Substitutions in a minibinder against Stage 0 sporulation protein A homolog

The target was Stage 0 sporulation protein A homolog: MARIMVAEDEKQMQDIIVEYMRRGGHSCVTAEDGIEALALLKEDCADLLILDVMMPHLDGFTVCRLVRERSGIPIILLTARAAEEDKLKGYEFGADDYMTKPFSPRVLLAKVNALLRRTSARELEAEALSAGKITLMPSARKVYVDGQEAALTHMEYELLFFFLSHPGMVFTREQLLDRIWGYDFAGNSRTVDTHVKTLRQKLGSEGQWIVTLIRSGYKFEVRL

The starting minibinder was: SLARLLRDARELYKNVDAGFDYGVPPEQIVENALGFAKKRFRNVDEKEARELIRGLVEEFGEYLEQGKSQRELFELVKKFVEFMRALYGPLQ

Folding the sequences together gives this model.
């Protein structure tokens, strides 16, 4: 599972890409223009960027160049034409692959998966995540609360990592179930409630930052 | 609503801040913010709004040069969004 950013200004195309990436077991973040994509990349680590060349205000080639100044994440460009000049331009700005429109969403997903396999070593160098008194160290798969190591199960760790990676965002129980346990998990969404309960207990006072929203699900938010 | 004001302010702040951080030319930051304004406010006068947004982007850059905190930068953007809501009205 990886976090795929889809920077595409046409909503119908964006929705199709998001649907296929999610069916492939990935989570998605969307942007409608180049600066929005840059803002999301600054605040969230994406594992791969799908980037439309033709976007308003800041074109995809420029976005690709700017991202490459500080990130090596895989980039797939979406372009209306397969002209050799456009392809060479994309690679000169640091794209890893491209897709011409119209494209097969299945082929795009296959390209995404192939590129993600090439970048798996980068995850070993991921930075620590911190909020309140919680520190999560992805490279060691360790969690500390107020300086003391918390003994989390695998699923409690993944749930906490997900929350720390998406501060302030609301997720339904079904979304959490699908994204953390997987779409093929045999249990139901109450599994999420059970793990939130045990995770809260292990976080002590910091468990209060996992907020229950009636009829909406859960969010993680530190409040002063 | 206050919740919508804060959401709009946060979104605009993040875009402007990222533009400066990545070294996006200021005129492209202005055009992104103009697109934002046209989606959030009623009957935006494009020429007028562009000039107001250019002023915001210039002041944001000055704040960065002065070493202003993220809270101060956010408050600058929030006040601008409040001003735009008063000038044009929120989109319903």
């Amino acid at each position: 599972m990886a976090r795929i950013m889809v920077a595409e200004d046409e909503k119908q195309m964006q929705d199709i890409i998001v649907e296929y990436m999610r069916r492939g077991g990935h989570s998605c973040v969307t942007a409608e223009d180049g600066i929005e994509a840059l803002a999301l990349l600054k605040e969230d680590c994406a594992d791969l960027l799908i980037l439309d060349v033709m976007m308003p205000h800041l074109d995809g080639f420029t976005v690709c160049r700017l991202v490459r100044e500080r990130s090596g994440i895989p980039i797939i460009l979406l372009t209306a034409r397969a002209a050799e000049e456009d392809k060479l331009k994309g690679y000169e700005f640091g794209a890893d692959d491209y897709m011409t429109k119209p494209f097969s969403p299945r082929v795009l997903l296959a390209k995404v998966n192939a590129l993600l396999r090439r970048t798996s070593a980068r995850e070993l160098e991921a930075e620590a995540l911190s909020a309140g008194k919680i520190t999560l160290m992805p490279s060691a798969r360790k969690v500390y609360v107020d300086g003391q190591e918390a003994a989390l199960t695998h699923m409690e760790y993944e749930l906490l990592f997900f929350f720390l990676s998406h501060p302030g965002m609301v997720f339904t129980r079904e979304q959490l179930l699908d994204r953390i346990w997987g779409y093929d998990f045999a249990g139901n969404s109450r599994t999420v409630d059970t793990h939130v309960k045990t995770l809260r207990q292990k976080l002590g006072s910091e468990g209060q930052w996992i907020v229950t929203l009636i009829r909406s699900g859960y969010k993680f938010e530190v409040r002063l | 609503s206050l919740a919508r004001l804060l959401r709009d302010a946060r979104e605009l702040y993040k875009n402007v801040d990222a533009g400066f951080d990545y070294g996006v030319p200021p005129e492209q930051i202005v055009e992104n913010a103009l697109g934002f304004a046209k989606k959030r406010f009623r009957n935006v006068d494009e020429k007028e709004a562009r000039e107001l947004i250019r002023g915001l982007v210039e002041e944001f850059g000055e704040y960065l040069e002065q070493g202003k905190s993220q809270r101060e930068l956010f408050e600058l953007v929030k006040k601008f969004v409040e001003f735009m809501r008063a000038l044009y009205g929120p989109l319903q």

All structures and binding effects described here came from prediction, not measurement.

With p.Asn15Asp in the binder, predicted binding fell below that of the starting design. Asn15, in helix 1, had rested against target Ile35, and the mutant could not be placed reliably on the target. Aspartate is nearly the same shape as asparagine, so the likely cause was its negative charge, brought close to a hydrophobic side chain and to target Glu36.

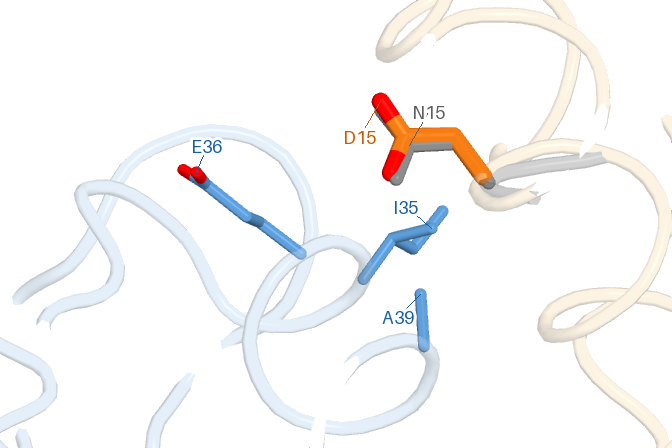
Binder p.Asn15Asp overlaid on the earlier pose, with the old side chain in gray, the new one in orange and target Ile35, Glu36 and Ala39 in blue. In every panel, a dashed line is a polar contact in that particular model; the description keeps to bonds found in a majority of the models.

Under p.Ala18Leu and p.Glu31Arg together, the modelled interface became weaker. Binder Ala18, in helix 1, had sat against target Leu38 and Ala39, while Glu31, in helix 2, only grazed target His57. No dependable binding mode emerged. Leucine may have been too large for the space alanine occupied, although its effect could not be separated from that of the arginine.

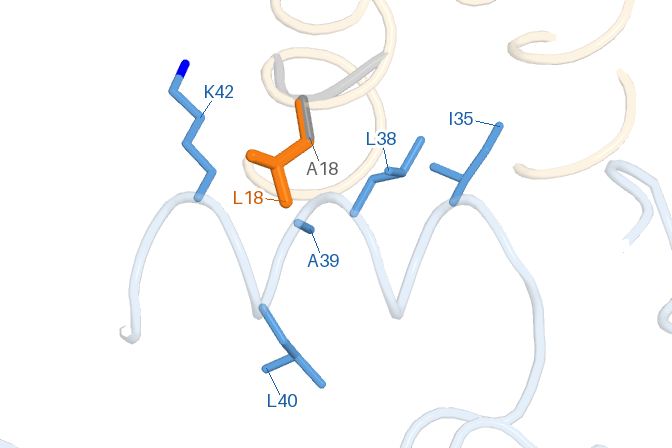
Binder p.Ala18Leu overlaid on the earlier pose, near target Leu38, Ala39 and Lys42.

A mutant combining p.Ala18Phe and p.Glu31Thr was compared with the running best, still the starting design, and the predicted advantage went to the running best. Its placement was too uncertain to assign contacts. The result again suggested that target Leu38 and Ala39 left little room for bulk at binder position 18, but position 31 had also changed.

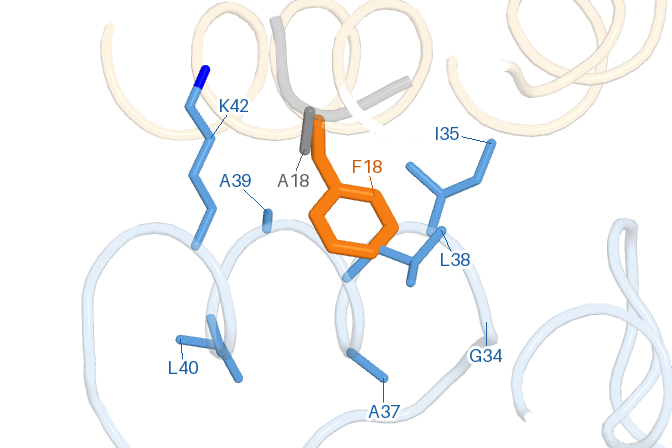
Binder p.Ala18Phe overlaid on the earlier pose, near target Ile35, Leu38, Ala39 and Lys42.

Binding was computed for p.Asn32Asp with p.Lys39Glu, and the pair hurt it. In binder helix 2, Asn32 had hydrogen-bonded to target Asp33 and touched Ile35, and Lys39 had formed a salt bridge with target Glu32. The mutant gave no reliable complex. Each substitution put an acid opposite a target acid, so repulsion was plausible at either site.

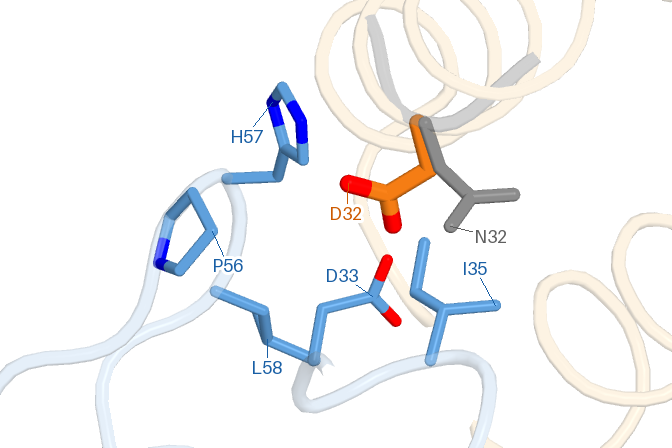
Binder p.Asn32Asp overlaid on the earlier pose, near target Asp33, Ile35 and His57.

With p.Gln28Asn in place, predicted binding rose. Gln28, in binder helix 2, had only brushed target Ile35, His57 and Leu58, whereas Asn28 hydrogen-bonded to the backbone of His57. Shortening the side chain by one methylene group apparently positioned the amide better against this target loop. The mutant became the running best.

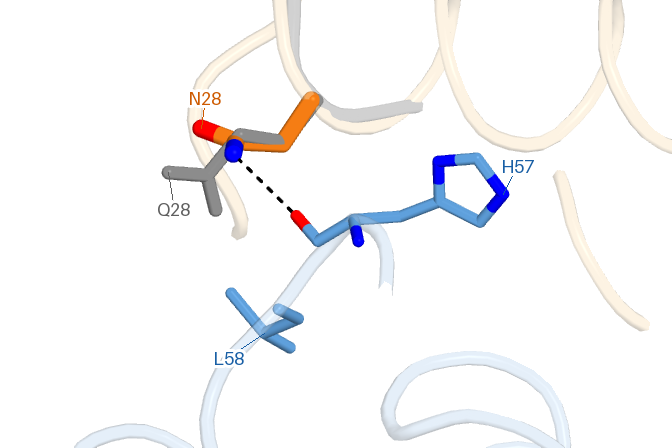
Binder p.Gln28Asn beside target His57 and Leu58.

Under p.Gly19Ala and p.Ile53Ala, the interface was predicted to become stronger. Gly19, in binder helix 1, had made no lasting contact, but Ala19 lay against target Ile35, and neighbouring binder Ala18 gained a contact with target Lys42. Position 53, in helix 3, had no consistent target partner before or after. The added methyl group may have improved packing and steadied helix 1, though neither substitution was tested alone. Both were carried forward.

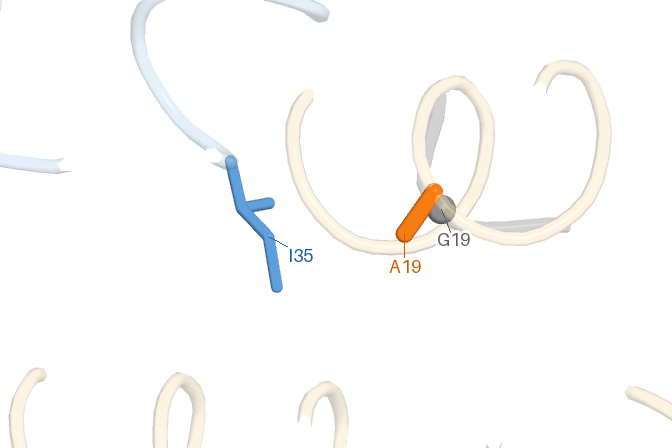
Binder p.Gly19Ala beside target Ile35.

When p.Asp17Phe with p.Asn32Asp was set against the running best, the running best held a large predicted advantage. Asp17, in binder helix 1, had formed a salt bridge with target Lys42, and binder Asn32 had bonded to target Asp33 while touching Ile35 and His57. The mutant had no trustworthy docked structure. Phenylalanine cannot form a salt bridge, and aspartate would be expected to repel Asp33, so either could have contributed.

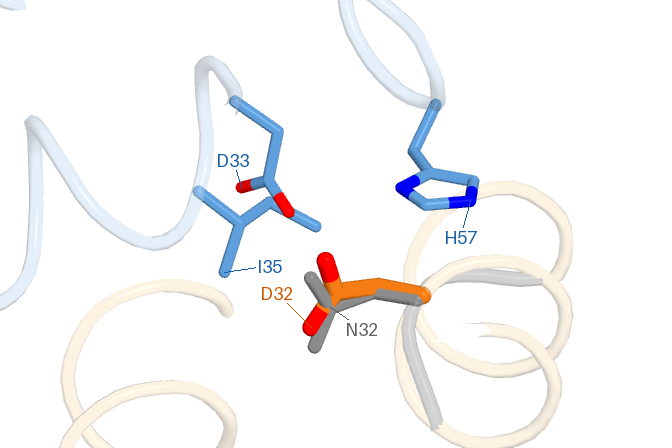
Binder p.Asn32Asp superimposed on the earlier pose, with target Asp33, Ile35 and His57.

Binding was modelled for p.Tyr22Val, which hurt it severely. Tyr22, in binder helix 1, had nestled against target Leu38, Leu66 and Arg70, and the valine mutant could not be positioned with confidence. A short, branched side chain probably could not span the surface that the aromatic ring had covered.

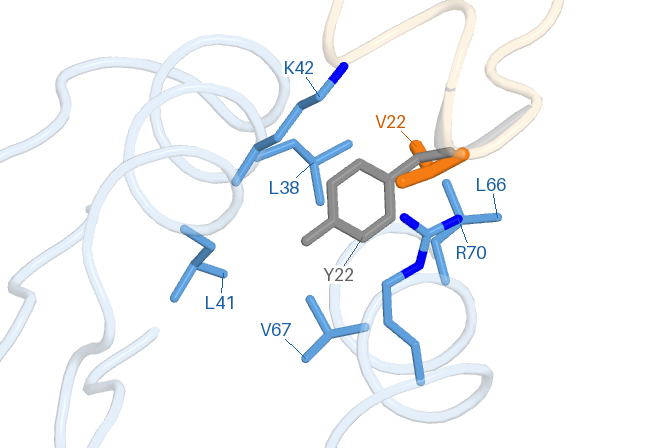
Binder p.Tyr22Val overlaid on the earlier pose, near target Leu38, Leu66 and Arg70.

With p.Asn32Ile in place, predicted binding fell sharply. The bound arrangement was too uncertain to show new contacts. Isoleucine might have suited target Ile35, but its side chain could not replace the hydrogen bond from binder Asn32 to target Asp33, which suggested that this position needed a polar group.

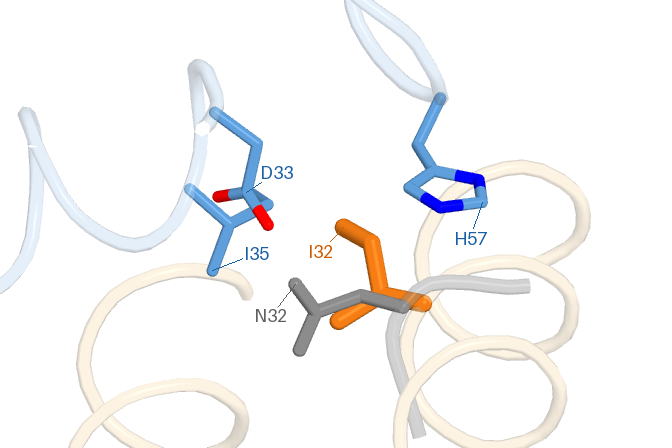
Binder p.Asn32Ile beside target Asp33, Ile35 and His57.

Under p.Asn32Gln, the computed interface became stronger. Binder Gln32 kept the hydrogen bond to target Asp33 and the packing against Ile35 and His57, so the contacts alone did not explain the gain. Glutamine retains a neutral amide, and its longer reach or greater preference for helices may have helped. The substitution joined the running best.

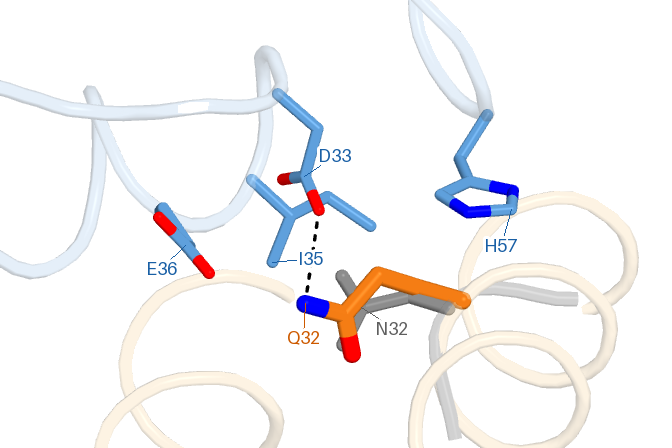
Binder p.Asn32Gln beside target Asp33, Ile35, Glu36 and His57.

In the comparison of p.Glu11Gln plus p.Phe83Lys with the running best, the predicted advantage went to the mutant. Glu11, in binder helix 1, had lain close to the similarly charged target Glu36, whereas Gln11 had no persistent contact. Position 83, in helix 4, did not steadily engage the target with either side chain. Relief of repulsion was a reasonable explanation, but a contribution from the lysine could not be excluded. Both substitutions were kept.

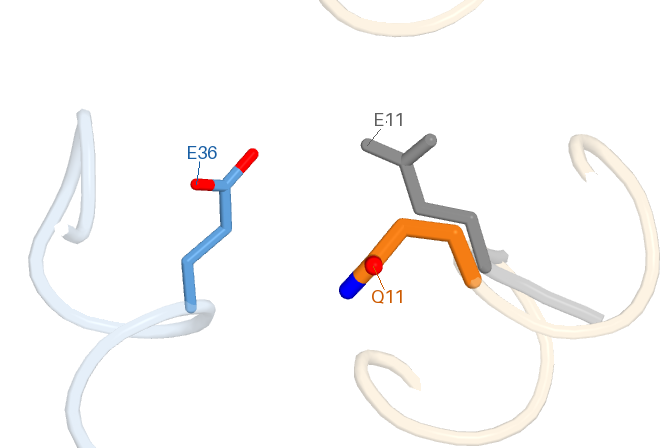
Binder p.Glu11Gln beside target Glu36.

Binding was evaluated for p.Tyr22Arg, which was predicted to hurt it greatly. No convincing complex was obtained. The substitution exchanged the binder's ring, which had covered target Leu38, Leu66 and Arg70, for a flexible cation probably ill-suited to leucines and another arginine. Together with the valine result, this suggested that neither length nor hydrophobicity alone could stand in for tyrosine.

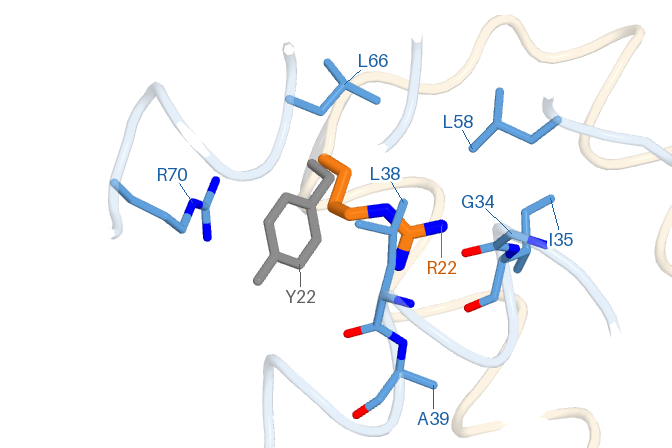
Binder p.Tyr22Arg overlaid on the earlier pose, near target Leu38, Leu58, Leu66 and Arg70.

With p.Gln32Leu in place, modelled binding dropped steeply. Binder Leu32 still touched target Ile35 and His57 but lost the hydrogen bond and packing with Asp33. Elsewhere, binder Asn15 lost its contact with target Ile35, and binder Asp21 its salt bridge with target Lys42. As with isoleucine, a hydrocarbon side chain seemed insufficient, perhaps because the bond to Asp33 helped to align the wider interface.

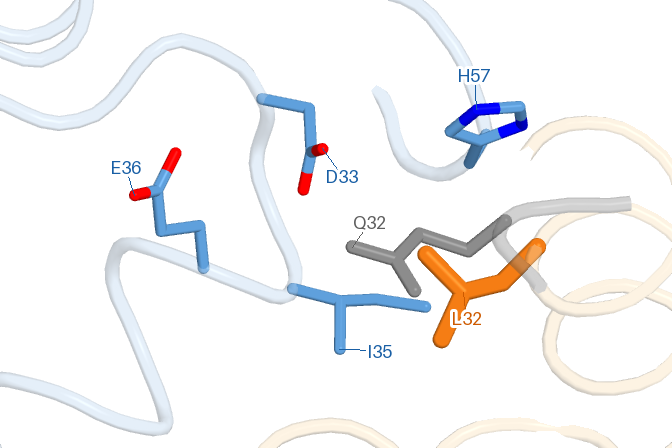
Binder p.Gln32Leu beside target Asp33, Ile35, Glu36 and His57.

Under p.Asn15Asp, now made in the running best, the predicted interface became much weaker. Binder Asp15 lay against target Ile35 just as asparagine had, so no lost contact accounted for the decline. The cost of partly burying a carboxylate, or repulsion from target Glu36, would fit both this result and the one in the starting design.

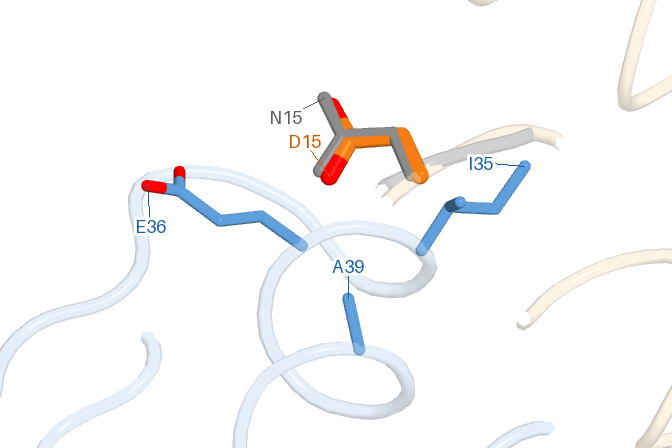
Binder p.Asn15Asp beside target Ile35, Glu36 and Ala39.

Between the running best and a mutant carrying p.Asp17Gly and p.Lys39Pro, predicted binding favored the running best. Binder Gly17 only skimmed target Lys42, and Pro39 had no stable target contact, so the salt bridges to Lys42 and Glu32 were gone. Binder Asp21 also lost its packing and salt bridge with Lys42. Glycine and proline both tend to destabilize helices, which may have added to the loss, but their separate shares were unknown.

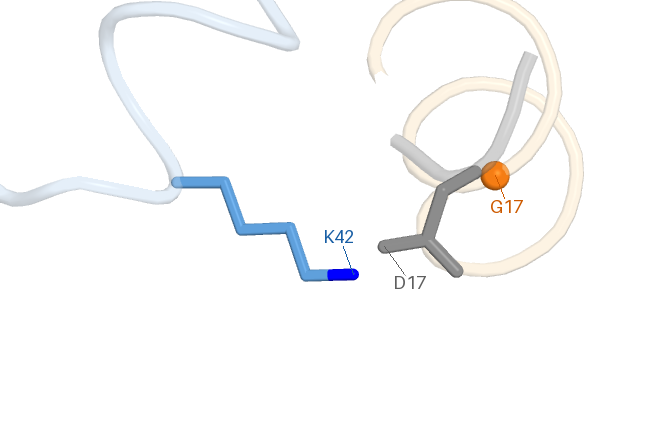
Binder p.Asp17Gly beside target Lys42.

The best design overall carried p.Glu11Gln, p.Gly19Ala, p.Gln28Asn, p.Asn32Gln, p.Ile53Ala and p.Phe83Lys. It was predicted to bind far better than the starting design, and its interface was modelled with confidence. Its sequence was: SLARLLRDARQLYKNVDAAFDYGVPPENIVEQALGFAKKRFRNVDEKEARELARGLVEEFGEYLEQGKSQRELFELVKKFVEKMRALYGPLQ

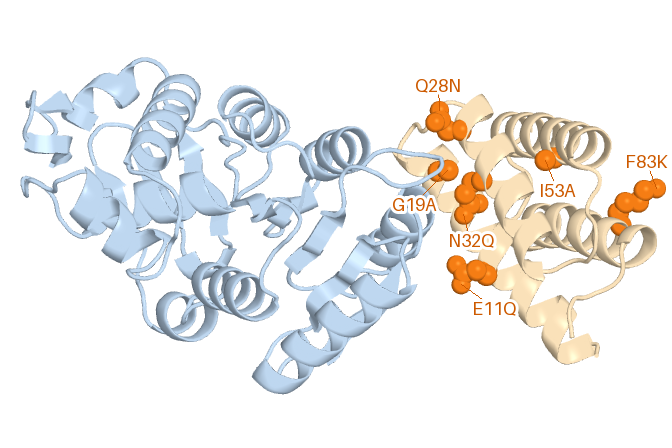
The whole final complex, with the target in pale blue, the binder in pale orange and side chains that differ from the start as orange spheres.

The predictions favored a binder whose helix 1 fitted closely against the target's hydrophobic surface. That meant an aromatic Tyr22 against target Leu38, Leu66 and Arg70, a small Ala18 against target Leu38 and Ala39, and Ala19 and a neutral Asn15 against target Ile35, with Val24 in the following loop covering target Leu58. In helix 2 they favored neutral amides of suitable length: Asn28 for the backbone of target His57, and Gln32 for target Asp33.

Complementary charges completed the modelled interface, pairing binder Lys14 with target Glu43, binder Asp17 and Asp21 with target Lys42, Asp21 also with target Arg70, and binder Lys39 with target Glu32. The predictions disfavored aspartate at binder position 15, valine or arginine at 22, and aliphatic side chains at 32. On the less certain evidence of paired substitutions, they also argued against bulk at 18, acids at 11, 32 or 39, and trading the salt bridges at 17 and 39 for uncharged or helix-breaking residues.